Researcher: The target is 7,8-dihydroneopterin aldolase from the PVC group: MSSDRKTMDQIRLSRITLNTVIGVNPRERKTPQPVNVDLTLHLDLRAAGRRDRLRDTIDYAALVQRVRKVASKSHFRLLESLAEALAGLCLREKRVAAVDVTVEKPQALPGIGVAVTISRSR

The starting nanobody, numbered sequentially along its chain: QVQLQESGGGLVQAGGSLRLSCAASGSIDNIFFQGWYRQAPGKEREQVAGISVGGIANYADSVKGRFTISRDNDTVYLQMNSLKPEDTAVYYCAAFAFVDDSSDDVALYWGQGTQVTVSS

Modeller: The structures are computed, not measured, so every effect on binding is a prediction.

Researcher: Do Phe33Trp and Phe98Val favour or disfavour binding?

Modeller: They strongly favour predicted binding and become the running best. In CDR1, Trp33 keeps target Phe76 and Ala85 but leaves Glu84, which now hydrogen-bonds to binder Ser52 and the Ile56 backbone. In CDR3, Val98 keeps target Arg66 and Arg92 but leaves Leu89. A smaller side chain may fit better between the arginines, though neither substitution is isolated.

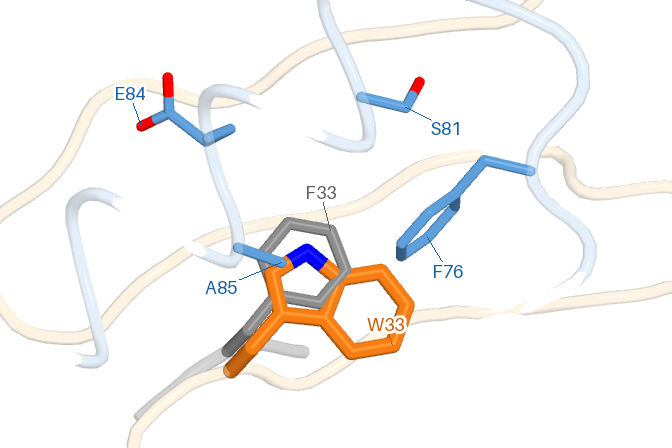
Phe33Trp near target Phe76, Ser81, Glu84 and Ala85, with the old side chain gray, the new one orange and target residues blue. These views use one predicted model apiece and draw its polar contacts as dashes; the text goes by what most predictions agree on, which may be fewer bonds.

Researcher: How do Phe32Ala and Val106Leu rate?

Modeller: They are predicted to hurt badly, leaving no reliable pose. Phe32 in the running best covers target Val70, Gly88, Leu89 and Arg92, a largely nonpolar patch that alanine probably cannot fill. Val106, beside target Arg66, Lys69 and Val70, may matter too.

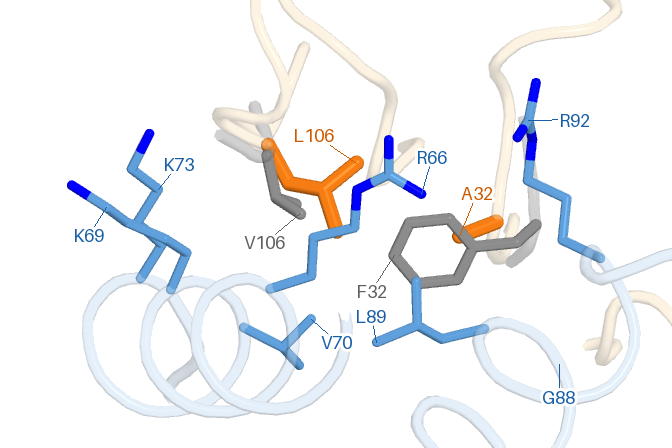
Val106Leu and Phe32Ala laid onto the earlier pose, near target Arg66, Lys69, Val70, Leu89 and Arg92.

Researcher: What's the verdict on Phe32Ala with Phe96Thr?

Modeller: Unfavourable: much weaker predicted binding, again without a trustworthy pose. Phe96 in CDR3 normally lies against target Val70, Lys73, Ser74 and Phe76, so this step removes two rings that likely anchor the binder.

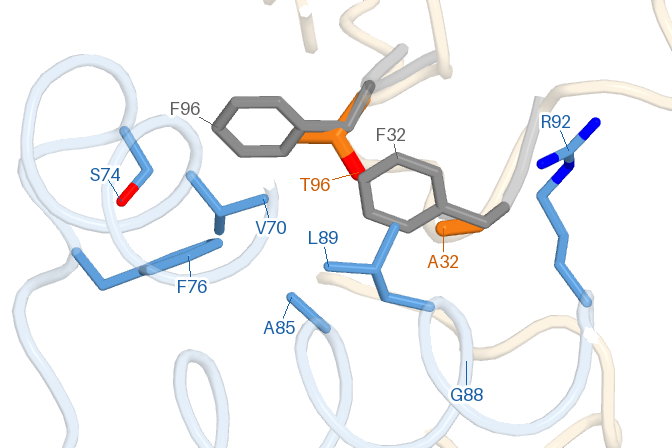
Phe32Ala and Phe96Thr near target Val70, Phe76 and Leu89.

Researcher: What do Asn30Leu and Phe96Leu do?

Modeller: They strongly disfavour modelled binding. Residue 30 in CDR1 trades its hydrogen bond to target Arg92 for packing on Gly88 and Arg92, while Leu96 loses target Val70 and Phe76. The pose shifts and binder Phe32 loses part of its patch, suggesting that hydrophobicity alone is insufficient.

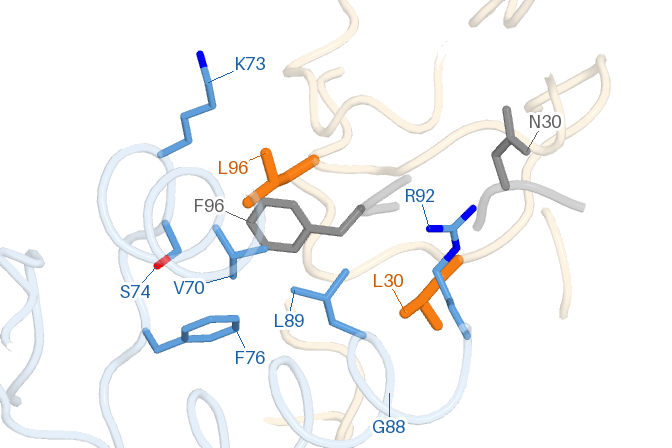
Phe96Leu and Asn30Leu near target Val70, Phe76, Gly88 and Arg92.

Researcher: Do Tyr59Trp and Phe96Tyr help or hurt?

Modeller: They hurt considerably in the prediction. Residue 59 in CDR2 goes from no lasting contact to grazing target Leu78. Tyr96 keeps its ring but loses target Val70, perhaps because the added hydroxyl fits poorly there.

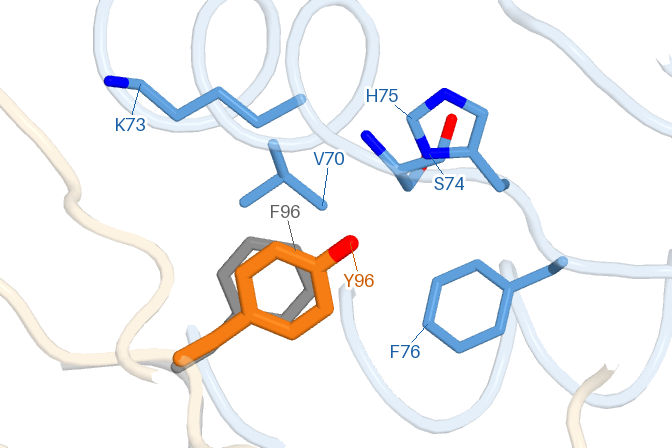
Phe96Tyr near target Val70, Lys73, Ser74 and Phe76.

Researcher: And the verdict on Val98Trp with Leu108Asn?

Modeller: Much weaker computed binding, with no dependable pose. Tryptophan may be too bulky for valine's place between target Arg66 and Arg92. Leu108 only brushes target Lys73 in the running best, making it the less likely cause.

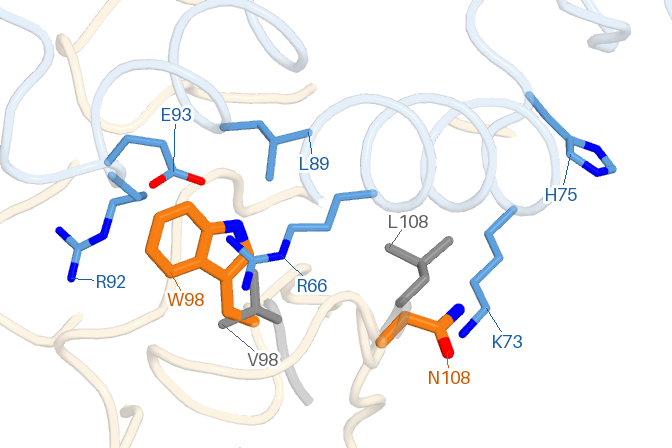
Val98Trp and Leu108Asn near target Arg66, Lys73 and Arg92.

Researcher: How do Asp100Glu and Asp104Ala affect binding?

Modeller: Predicted binding barely moves, so the running best stays. In CDR3, residue 100 swaps a backbone hydrogen bond to target Arg66 for a salt bridge to Arg92, while binder Asn30 and Asp101 lose their bonds to Arg92, plausibly an even trade. Ala104 contacts target Ala62 and Gln65 as aspartate does.

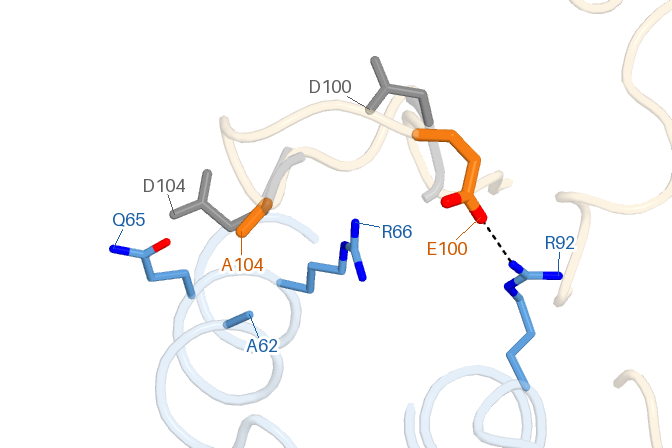
Asp104Ala and Asp100Glu near target Ala62, Gln65, Arg66 and Arg92.

Researcher: How would you rate Asn30Ser and Gly54Glu?

Modeller: Neutral in the prediction, and not kept. Ser30 loses the hydrogen bond to target Arg92. Residue 54 in CDR2, previously skimming target Ser121, brings negative charge near target Glu84, which loses its bonds to binder Ser52 and Ile56. The contacts don't explain why this costs so little.

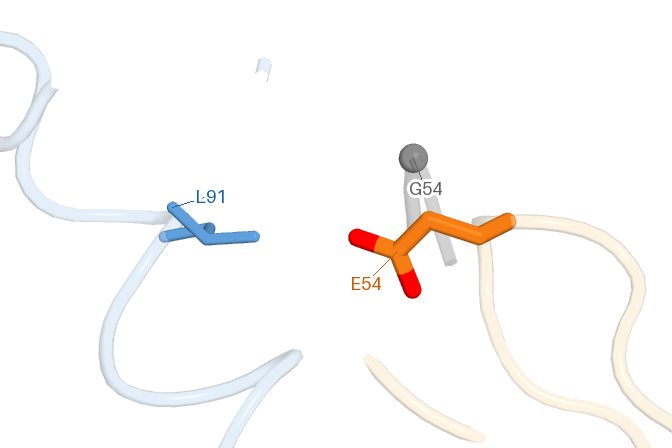
Gly54Glu near target Leu91.

Researcher: What's the verdict on Phe96Tyr with Asp104Trp?

Modeller: Unfavourable: far weaker predicted binding. Tyr96 loses target Val70 and Lys73, and Trp104 keeps target Gln65 but not Ala62. Either could contribute.

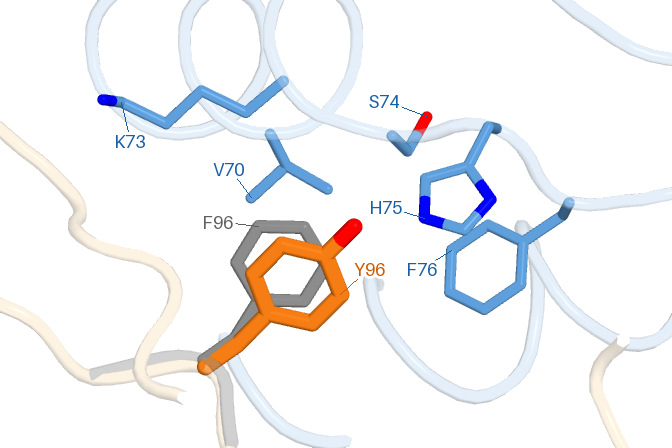
Phe96Tyr beside target Val70, Lys73, Ser74 and Phe76.

Researcher: What about Phe96Tyr with Leu108Ala?

Modeller: They strongly disfavour modelled binding. Tyr96 again loses target Val70 and Lys73, while residue 108 and binder Asp105 also let go of Lys73. Similar setbacks with different partners point toward the tyrosine.

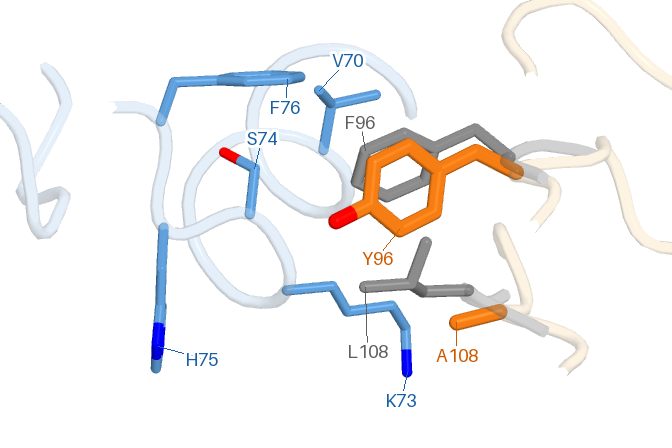
Phe96Tyr and Leu108Ala near target Val70, Lys73 and Phe76.

Researcher: Rate Trp33Phe with Asp104Ala.

Modeller: Neutral for predicted binding, so the running best stands. Phe33 keeps target Phe76 and Ala85 and regains Glu84, while Ala104 keeps target Ala62 and Gln65. Either ring seems acceptable, hinting that Val98 supplies much of the first step's gain.

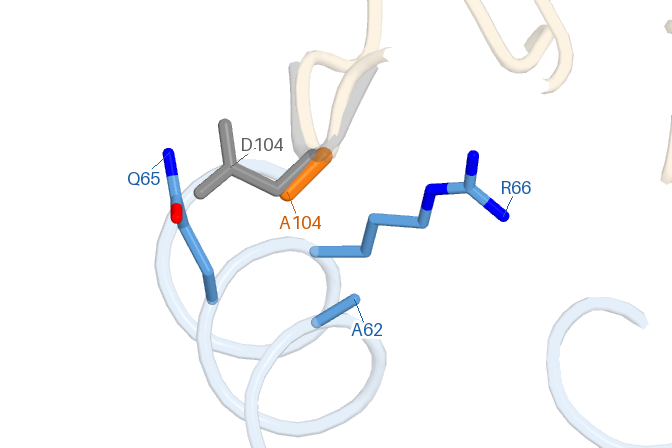
Asp104Ala near target Ala62, Gln65 and Arg66.

Researcher: Your verdict on Gly54Val and Ile56Val?

Modeller: Favourable: stronger predicted binding, and both enter the running best. Val54 reaches target Arg120, which glycine does not. Val56 keeps Arg120 and packs against target Glu84 in place of the backbone hydrogen bond. Together they may fit CDR2 more snugly against the target's strand.

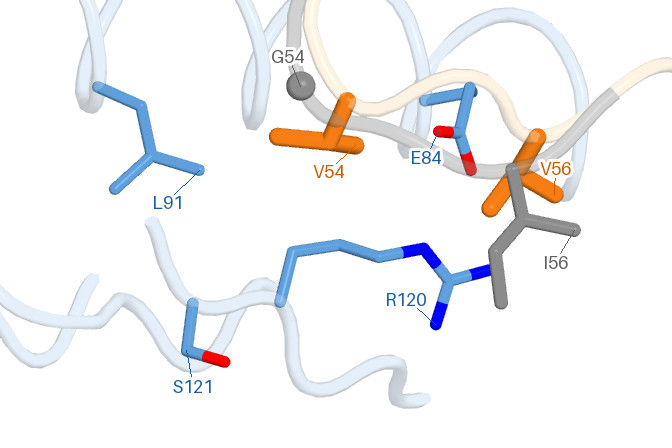
Ile56Val and Gly54Val near target Glu84, Leu91, Arg120 and Ser121.

Researcher: Which way do Asn30Leu and Val98Leu move binding?

Modeller: They strongly disfavour it in the model. Leu30 cannot make asparagine's hydrogen bond to target Arg92. Leu98 retains target Arg66 and Arg92, but binder Asp100 and Asp101 lose their bonds to those arginines, so the longer side chain may disturb the loop.

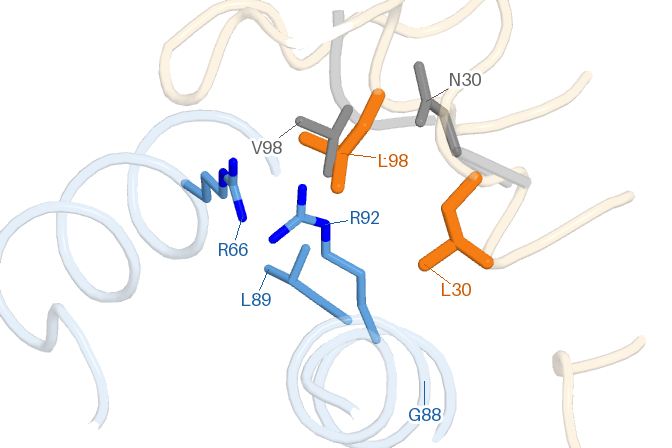
Val98Leu and Asn30Leu near target Arg66, Gly88, Leu89 and Arg92.

Researcher: Do Ser52Phe and Val56Ser help or hurt?

Modeller: They are predicted to hurt greatly. Ser56 trades its packing for a hydrogen bond to target Glu84. Phe52 gives up serine's bond to Glu84 and spreads across target Phe76, Ser81, Glu84 and Ala85. Binder Trp33, Gln47 and Phe96 each lose a contact, suggesting that the ring crowds an occupied site.

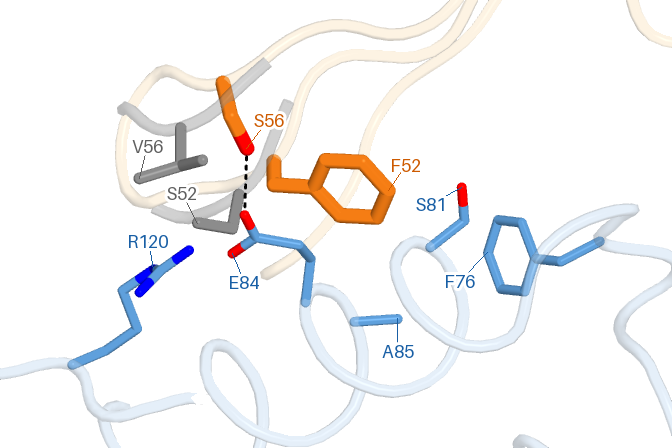
Ser52Phe and Val56Ser near target Phe76, Ser81, Glu84, Ala85 and Arg120.

Researcher: What's the verdict on Trp33Tyr with Val56Ser?

Modeller: Favourable: stronger computed binding, making this the running best. Tyr33 adds target Glu84 to Phe76 and Ala85, and Ser56 replaces packing with hydrogen bonds to target Glu84 and Arg120. Binder Ser52 lets go of Glu84, but framework Glu44 and Glu46 gain salt bridges to target Arg29 and Arg77. The credit cannot be divided, though Phe52 now looks the likelier problem in the previous step.

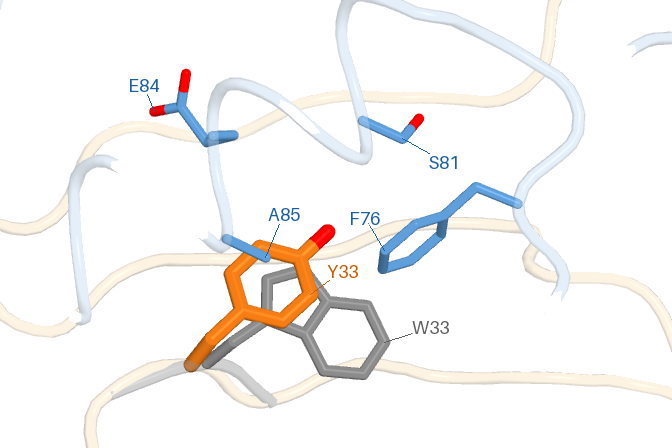
Trp33Tyr near target Phe76, Ser81, Glu84 and Ala85.

Researcher: How do Phe32Leu and Phe96Tyr affect binding?

Modeller: They strongly disfavour predicted binding, and no credible pose emerges. Both phenylalanines touch target Val70 in the running best, so even conservative substitutions may spoil their shared fit. Tyr96 is already suspect, leaving leucine's part uncertain.

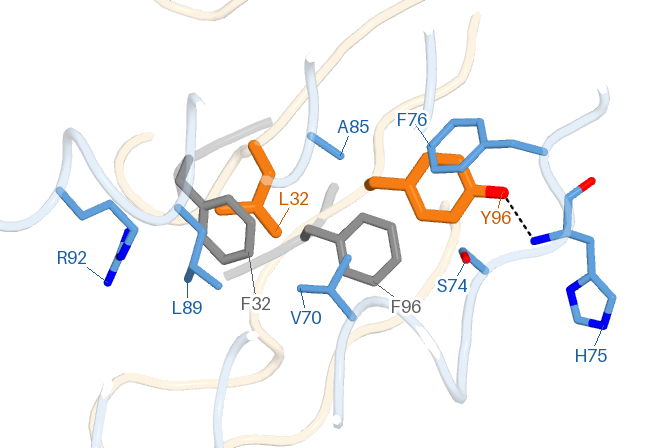
Phe32Leu and Phe96Tyr near target Val70, Phe76, Leu89 and Arg92.

Researcher: How do Val53Thr and Ser103Met rate?

Modeller: They hurt modelled binding. Polar Thr53 in CDR2 loosens valine's contact with target Gly88, and binder Val54 loses target Arg122. Met103 in CDR3 keeps the backbone hydrogen bond to target Arg66 and adds packing there, apparently without compensating.

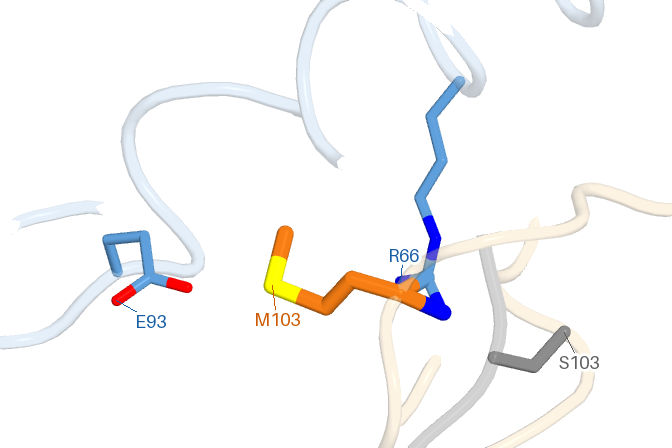
Ser103Met near target Arg66 and Glu93, with the old binder laid onto the new pose.

Researcher: And the verdict on Phe96Ile with Asp104Leu?

Modeller: Unfavourable: weaker predicted binding. Ile96 loses target Val70, Lys73 and Ser74 and only grazes Phe76. Leu104 keeps target Ala62 and Gln65 but cannot form aspartate's salt bridge to Lys69. Since Ala104 is tolerated earlier, the missing ring seems the likelier cause.

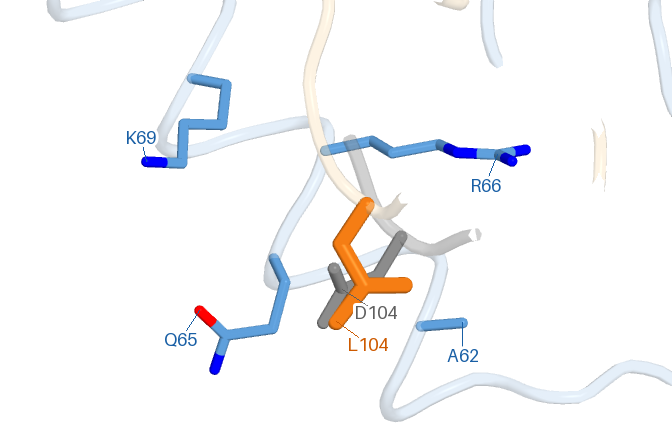
Asp104Leu near target Ala62, Gln65, Arg66 and Lys69.

Researcher: Which design is best overall?

Modeller: The one carrying Phe33Tyr, Gly54Val, Ile56Ser and Phe98Val. Its modelled interface is confident, and its predicted binding is far better than the start's.

Its sequence: QVQLQESGGGLVQAGGSLRLSCAASGSIDNIFYQGWYRQAPGKEREQVAGISVVGSANYADSVKGRFTISRDNDTVYLQMNSLKPEDTAVYYCAAFAVVDDSSDDVALYWGQGTQVTVSS

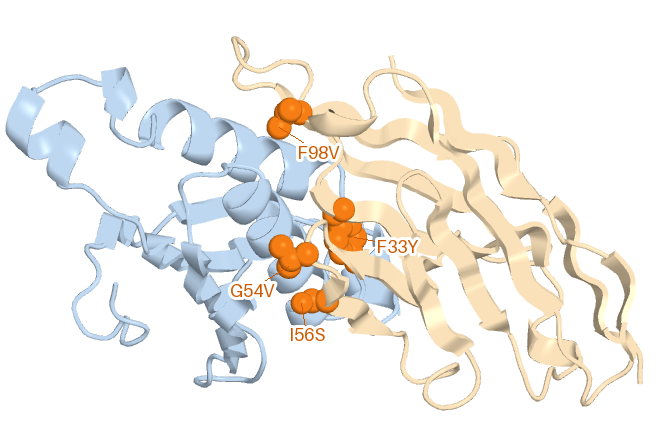
The final complex, with the target pale blue, the binder pale orange and side chains that differ from the start as orange spheres.

Researcher: What does this target want from a binder?

Modeller: The predictions favour binder Phe32 and Phe96 on the helical surface around target Val70, an aromatic residue at 33 against target Phe76 and Ala85, and compact Val98 between target Arg66 and Arg92. In CDR2, they favour valines at 53 and 54 and small residues at 52 and 56, with Ser56 bonding to target Glu84 and Arg120. Acidic binder residues at 44, 46, 101 and 105 complement the target's arginines and lysines, while position 104 tolerates alanine.

Because the substitutions come in pairs, individual blame remains an inference, but the predictions argue against replacing either anchoring phenylalanine, adding bulk at 52 or 98, or putting leucine at 30.